# Changing a nanobody against a bAvd-like protein

The target was a bAvd-like domain-containing protein from Desulfobacterales.

Target sequence: MAKYEHLPIYKKAFELNVYFETIVRGFSRYHKYSLGTELRTSARDAVQLIIRANNTRDKNPILLELREHLEKIKLTIRLCKEVKAFNNFNSFQVAFNLVSDISRQNEGWLKSLRLKKQ

Starting nanobody: QVQLQESGGGLVQAGGSLRLSCAASGRTSSISIMGWFRQAPGKEREFVAAIFLGLDSTNYADSVKGRFTISRDNAKNTVYLQMNSLKPEDTAVYYCAALSSESEDGTWDYWGQGTQVTVSS

Predicted starting complex, target first:
């Protein structure tokens, strides 16, 4: 098992991917291959950024990139809610909560790097 | 088919604790996430907590974080919600729910009947 697989932020991002693979099945054909693909692809990219940050000495630029990426994912989730790509409000609630938790963990990681620099 | 059965609800004073249980039976091998939602009178059902059965990762609504803990019994298909420092605002019917990895609708497919939790001031 790779070292990054024990990181809490990795576990949450991986589970976000599994969740999107499941809930995008319920998107209409119109949304599935547009907003649905965007959700799935962006969740993949978030995991890749976390792996890269773990494998890189200077993590700060990568985690700042992840911050911006997570805000894009939140926007896409909100768009999915507004256009009713999600079949119910409960699916949206879980999606948004998962991404918000990943965001909070990314902010904690960034903070820890700044404290070490001091 | 999966059946979910909640237990453990009741009346408790503010500041008290309750432990809810949800036993899953039937064709449970495809369940990827189990969780708890709640619905107070006149309000929409809201997310409370979830556990992802692959990595045992947990997730909580901001309103319960630090007070509620979700866990599972690995030997049984049972999920628990430990509710501490209960407030009158936690008064609701609590529903156990499960998401199947094989869901065609991409929705939370399985729901229990609900268990009432009432927190008096």
């Amino acid at each position: 098992m790779a070292k990054y697989e024990h990181l809490p932020i990795y576990k949450k991002a991986f589970e976000l991917n599994v969740y999107f693979e499941t809930i995008v099945r319920g998107f209409s054909r119109y949304h599935k291959y547009s907003l649905g693909t965007e959700l799935r692809t962006s969740a993949r990219d978030a995991v890749q950024l976390i792996i890269r940050a773990n494998n890189t000495r200077d993590k700060n630029p990568i985690l700042l990139e992840l911050r911006e990426h997570l805000e894009k994912i939140k926007l896409t989730i909100r768009l999915c809610k507004e256009v009713k790509a999600f079949n119910n409000f409960n699916s949206f609630q879980v999606a948004f909560n998962l991404v918000s938790d990943i965001s909070r963990q990314n902010e904690g990681w960034l903070k820890s790097l700044r404290l070490k620099k001091q | 088919q999966v059946q979910l059965q909640e237990s453990g609800g009741g009346l408790v004073q503010a500041g008290g604790s309750l432990r809810l249980s949800c036993a899953a039976s039937g064709r449970t091998s495809s369940i990827s996430i189990m969780g708890w939602f709640r619905q107070a009178p006149g309000k929409e059902r809201e997310f409370v907590a979830a556990i992802f059965l692959g990595l045992d990762s947990t997730n909580y609504a901001d309103s319960v974080k630090g007070r509620f803990t979700i866990s599972r019994d690995n030997a049984k298909n049972t999920v628990y919600l430990q509710m501490n420092s209960l407030k009158p605002e936690d008064t609701a019917v609590y529903y156990c729910a499960a998401l199947s990895s094989e869901s065609e609708d991409g929705t939370w497919d399985y729901w229990g009947q609900g268990t009432q939790v009432t927190v008096s001031s």

The site was largely helical, spanning target residues Lys11 to Gly26 and Phe89 to Arg104, with Asn87 and Asn88 in a loop. Numbering is sequential along each chain, not by an antibody scheme. All structures and binding outcomes here were computed, not measured. Each round changed the incumbent, the best design so far, and was compared with it.

## Round 1: T107S and W108F

With T107S and W108F in CDR3, predicted binding was reduced. Ser107 traded threonine's packing against target Asn87 for a hydrogen bond to Asn88, while Phe108 still met target Val94. The smaller side chains may have filled the interface less well.

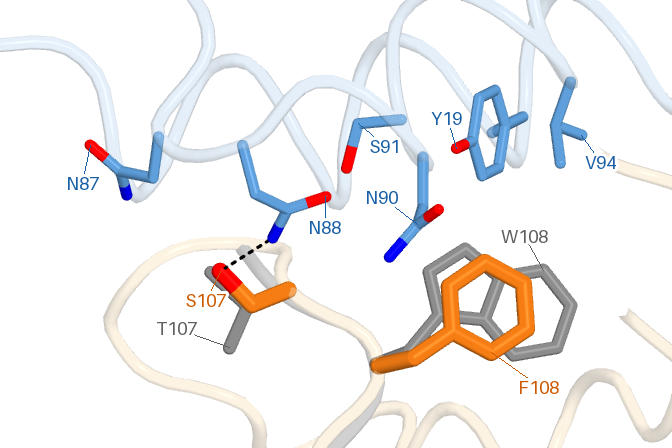
T107S and W108F near target Asn87, Asn88 and Val94, with old side chains gray, new ones orange and target residues blue. Dashes in these pictures mark polar contacts in a single prediction; the text goes by what most predictions agree on, which may be fewer bonds.

## Round 2: F52I and S101V

F52I in CDR2 with S101V in CDR3 was predicted to bind far more weakly. No reliable pose emerged. Phe52 had rested against target Glu15 and Leu98, and Ser101's backbone had hydrogen-bonded to target Arg25. Either change could have been responsible.

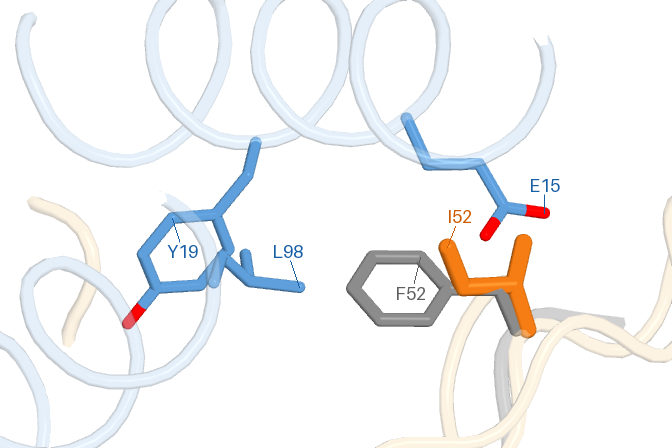
F52I overlaid on the earlier pose, with target Glu15, Tyr19 and Leu98.

## Round 3: G106A

G106A in CDR3 left predicted binding essentially unchanged. Where glycine had only grazed the target, alanine packed against its Ile23 and Arg25. A methyl group apparently fitted without adding much, and the starting design stayed.

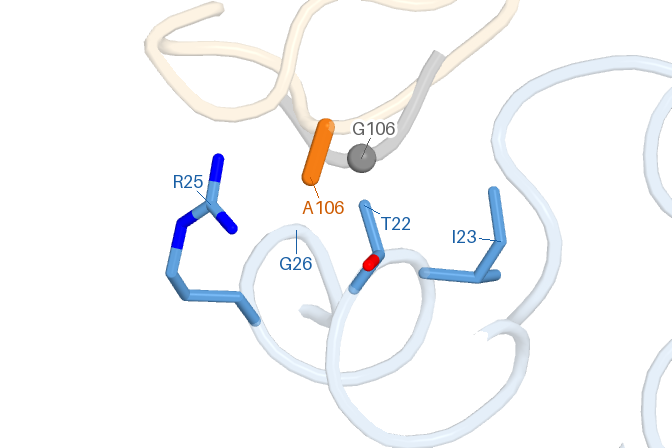
G106A with target Thr22, Ile23, Arg25 and Gly26.

## Round 4: L99R

The CDR3 change L99R underperformed in silico. Leucine had packed against target Tyr19 and Thr22. The nanobody now took a different pose, with Arg99 contacting target Lys3, Leu7 and Asn54. A long, charged side chain probably suited the original patch poorly.

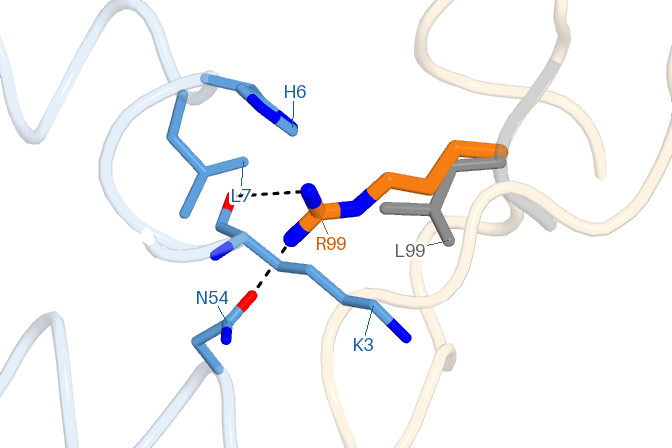
L99R with target Lys3, Leu7 and Asn54, the old binder overlaid on the new pose.

## Round 5: D105S

D105S in CDR3 improved predicted binding and became the incumbent. Both residues hydrogen-bonded to target Asn87 through the backbone, so the contacts did not explain the gain. Shedding a charge at the interface may have helped.

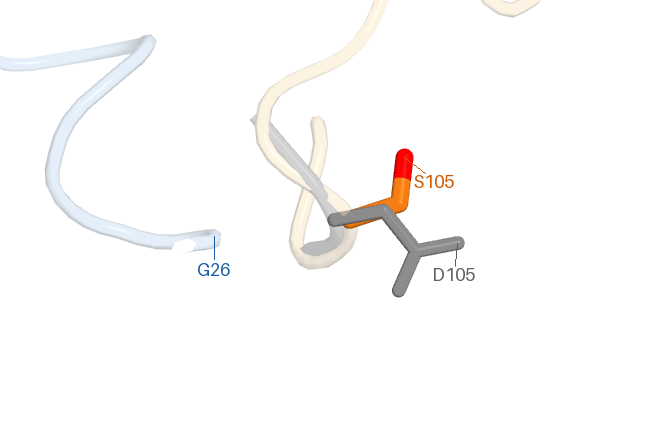
D105S beside target Gly26.

## Round 6: S57T and E104R

S57T in CDR2 with E104R in CDR3 was predicted to bind more tightly, and both were kept. Thr57 exchanged serine's hydrogen bond to target Glu15 for packing against Lys11 and Glu15, and binder Leu55 gained a backbone hydrogen bond to Glu15. Binder residue 104 only brushed target Arg25, before and after. Neither change could be credited alone.

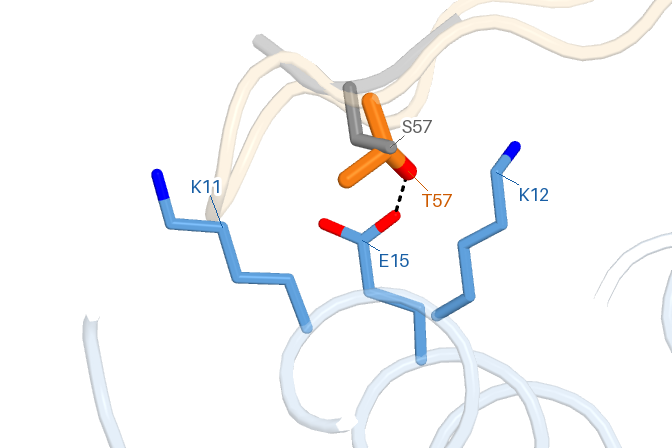
S57T with target Lys11, Lys12 and Glu15.

## Round 7: L55I

L55I in CDR2 was expected to be a weaker binder. Isoleucine kept leucine's packing against target Lys11 and Glu15, but lost Phe14 and the backbone hydrogen bond to Glu15. Branching close to the backbone may have shortened its reach and disturbed the loop.

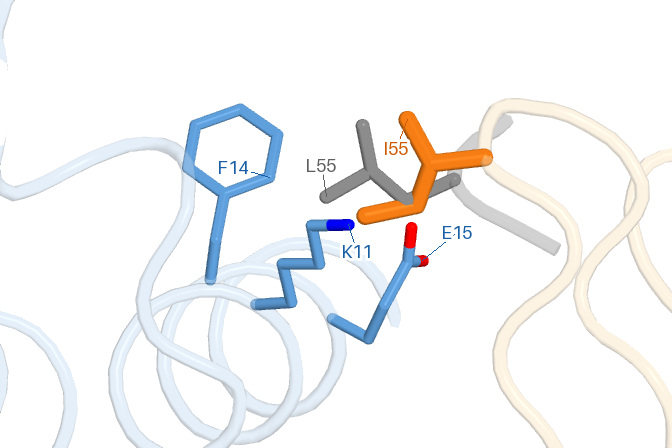
L55I with target Lys11, Phe14 and Glu15.

## Round 8: D56Y and N59L

D56Y and N59L, both in CDR2, together outperformed the incumbent in silico and replaced it. Asn59 had packed against target Leu98, whereas Leu59 also reached Asn97 and Asp101. Tyr56, like aspartate, only skimmed target Glu15. Broader nonpolar packing plausibly helped, as might removing a negative charge near Glu15.

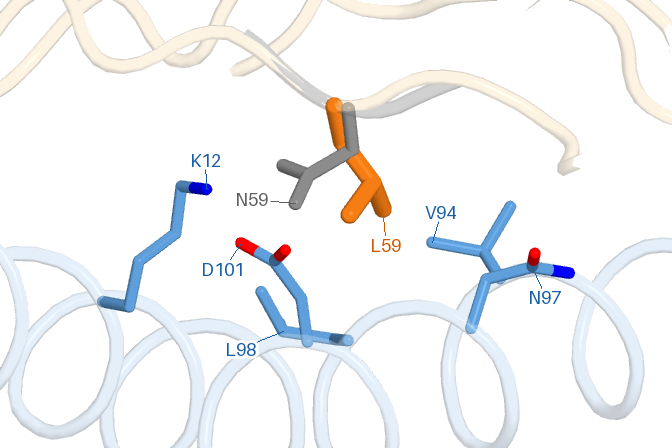
N59L with target Asn97, Leu98 and Asp101.

## Round 9: L55Y and S100N

Predicted binding held steady with L55Y in CDR2 and S100N in CDR3, and neither was adopted. Tyr55 preserved leucine's contacts, including target Phe14 and the backbone bond to Glu15, and added Tyr10. Binder residue 100 remained marginal to target Thr22. Keeping those contacts may explain why tyrosine was tolerated.

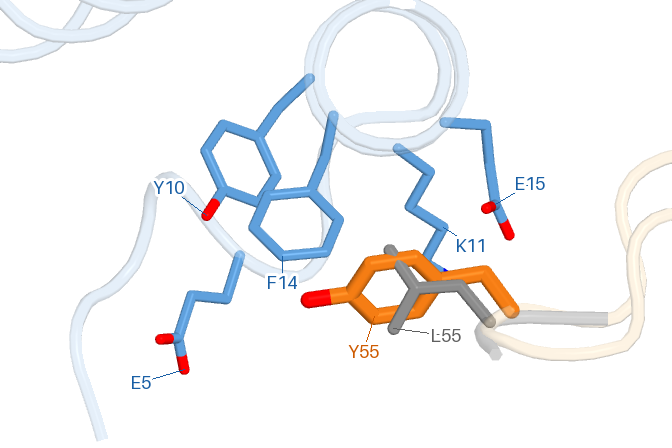
L55Y with target Tyr10, Lys11, Phe14 and Glu15.

## Round 10: L99Y and E102Q

The CDR3 pair L99Y and E102Q sharply reduced predicted binding. The complex could not be modelled with confidence. Leu99 had nestled against target Tyr19, Thr22 and Ile23, while Glu102 had hardly met target Arg25. Tyrosine, like arginine earlier, may have been too large and polar there.

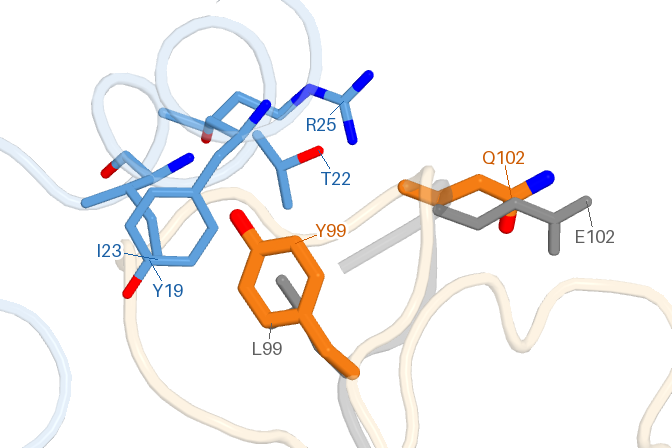
L99Y and E102Q overlaid on the earlier pose, with target Tyr19, Thr22, Ile23 and Arg25.

## Round 11: L59M and W108D

L59M in CDR2 with W108D in CDR3 was expected to be a much weaker binder. Met59 kept target Asn97 and Leu98, exchanging Asp101 for Val94. Trp108 had hydrogen-bonded to target Tyr19 and covered Val94, but aspartate made no lasting contact. Binder Ser105 also lost its bond to Asn87. Replacing the large ring with a small acid seemed the likelier cause.

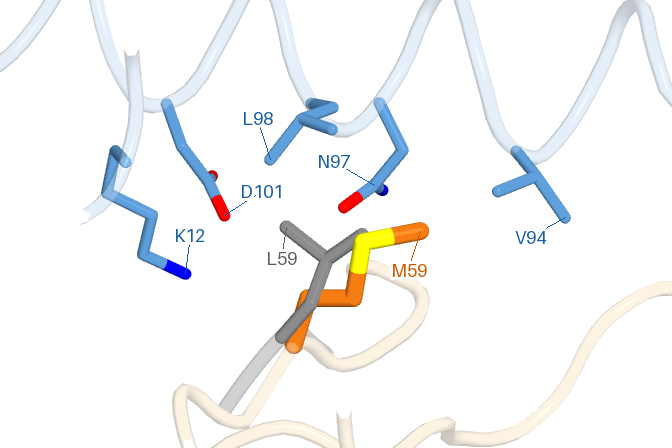
L59M with target Val94, Asn97, Leu98 and Asp101.

## Round 12: I33M and S103Y

Combining I33M in CDR1 with S103Y in CDR3 reduced predicted binding. Met33 retained isoleucine's contact with target Tyr19 and added Val94. Tyr103 lost serine's backbone hydrogen bond to target Arg25 and found no stable replacement, which may have outweighed the added packing.

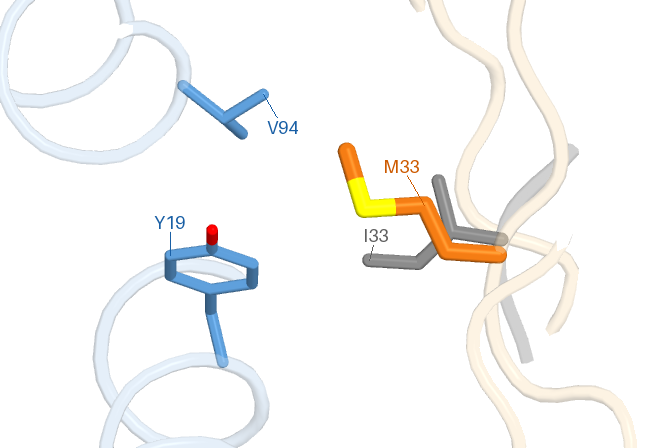
I33M with target Tyr19 and Val94.

## Round 13: F52W and S105Q

F52W in CDR2 with S105Q in CDR3 underperformed badly in silico. No trustworthy pose was found. Phe52 had lain against target Glu15 and Leu98, and Ser105's backbone had bonded to target Asn87. Both replacements were larger, so either might have crowded the interface.

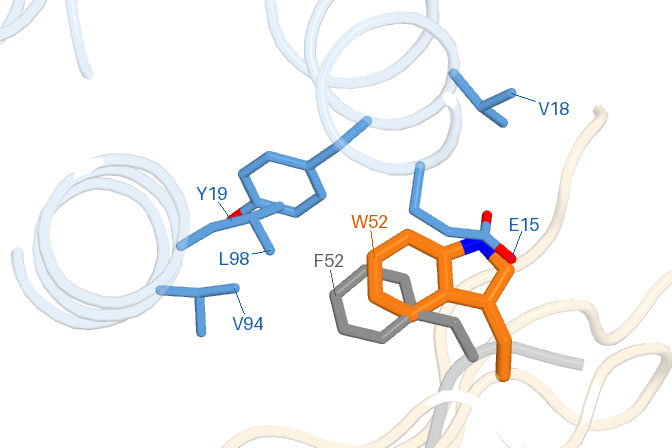
F52W overlaid on the earlier pose, with target Glu15, Tyr19 and Leu98.

## Round 14: T57V and R104A

T57V in CDR2 and R104A in CDR3 made no real difference to predicted binding and were not kept. Val57 retained threonine's packing against target Lys11 and Lys12 and added Glu15. Ala104, like arginine, scarcely met target Arg25. Neither the hydroxyl nor the positive charge appeared essential.

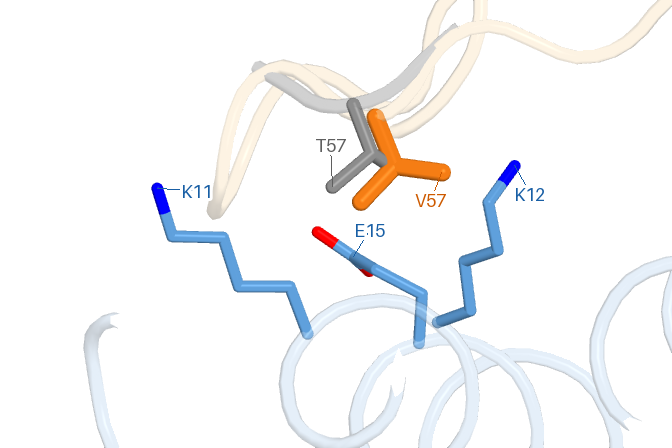
T57V with target Lys11, Lys12 and Glu15.

## Round 15: T57S and T107G

With T57S in CDR2 and T107G in CDR3, predicted binding was about level, so the incumbent stood. Ser57 lost target Lys11, kept Lys12 and regained its hydrogen bond to Glu15. Gly107 gave up packing against target Asn87, while binder Trp111 picked up Asn90. Gains and losses may have balanced.

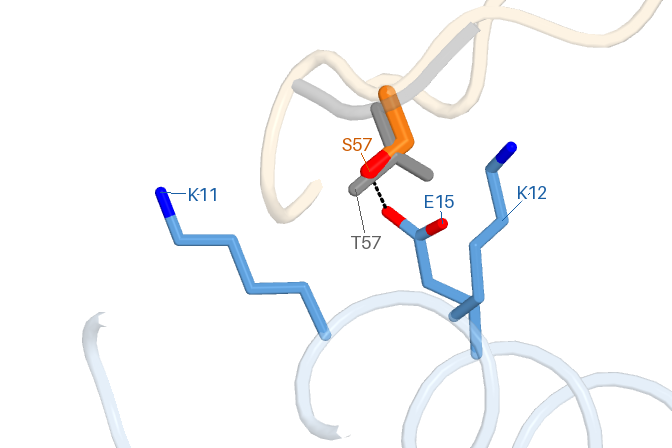
T57S with target Lys11, Lys12 and Glu15.

## Round 16: Y56I and L59I

The CDR2 pair Y56I and L59I matched the incumbent in silico without displacing it. Ile59 kept target Leu98 and exchanged Asn97 and Asp101 for Val94, while binder residue 56 stayed peripheral. Either branched hydrocarbon seemed able to cover Leu98.

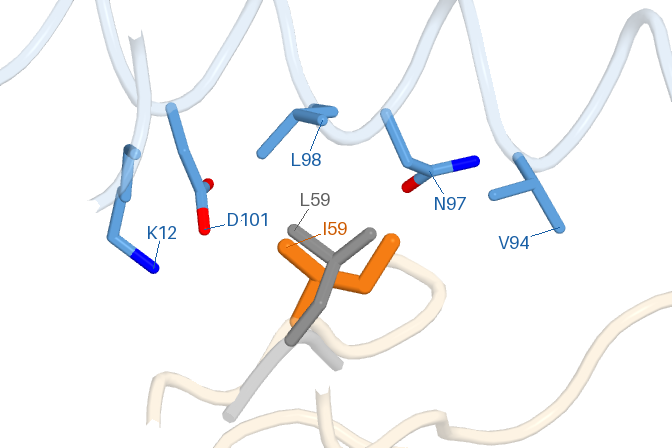
L59I with target Val94, Asn97, Leu98 and Asp101.

## Round 17: L55D and G106W

Predicted binding fell steeply with L55D in CDR2 and G106W in CDR3. The pose became too uncertain to interpret. Aspartate would put an acid where leucine had met target Phe14 and Glu15, and tryptophan might not fit where glycine had skirted target Ile23 and Gly26. Either could have sufficed.

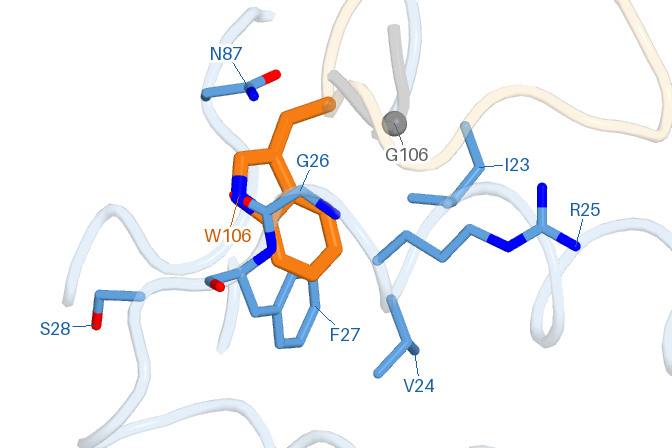
G106W overlaid on the earlier pose, with target Ile23, Arg25, Gly26 and Asn87.

## The final design and the target's preferences

The best design came from round 8 and carried D56Y, S57T, N59L, E104R and D105S. It had a confidently modelled interface and was predicted to bind far more tightly than the start.

Final nanobody: QVQLQESGGGLVQAGGSLRLSCAASGRTSSISIMGWFRQAPGKEREFVAAIFLGLYTTLYADSVKGRFTISRDNAKNTVYLQMNSLKPEDTAVYYCAALSSESRSGTWDYWGQGTQVTVSS

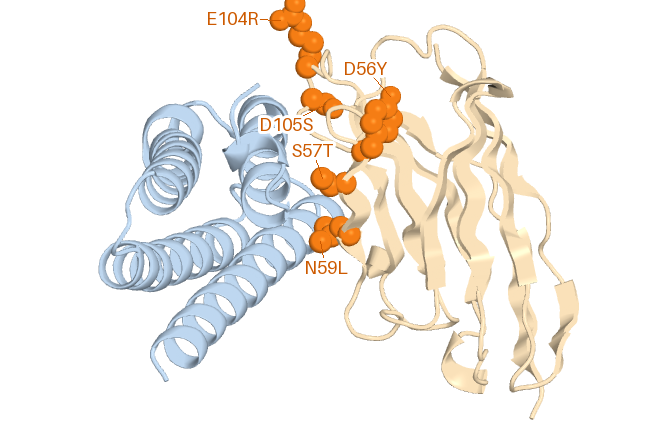
The final complex, target pale blue and binder pale orange, with side chains differing from the start as orange spheres.

The predictions favored nonpolar coverage of the target's helices. Binder Ile33, Leu99 and Trp108 gathered around target Tyr19, framework Phe37 and Phe47 covered Val94, and Phe52 and Leu59 covered Leu98. In CDR2, they favored leucine or tyrosine at 55, reaching target Phe14, and leucine or isoleucine at 59. Positions 56, 57 and 104 were more permissive.

Polar contacts completed the modelled interface. Binder Ser101, Ser103 and Ser105 made backbone hydrogen bonds to target Arg25 and Asn87, with serine preferred over aspartate at 105. Framework Asp62 and Lys65 formed salt bridges with target Arg104 and Asp101, respectively, though these were never varied.

The predictions argued most directly against isoleucine at 55 and arginine at 99. With less certainty, because the changes came in pairs, they also disfavored replacing Phe52 or Trp108, an acid at 55, and bulky side chains at 99, 103, 105 or 106.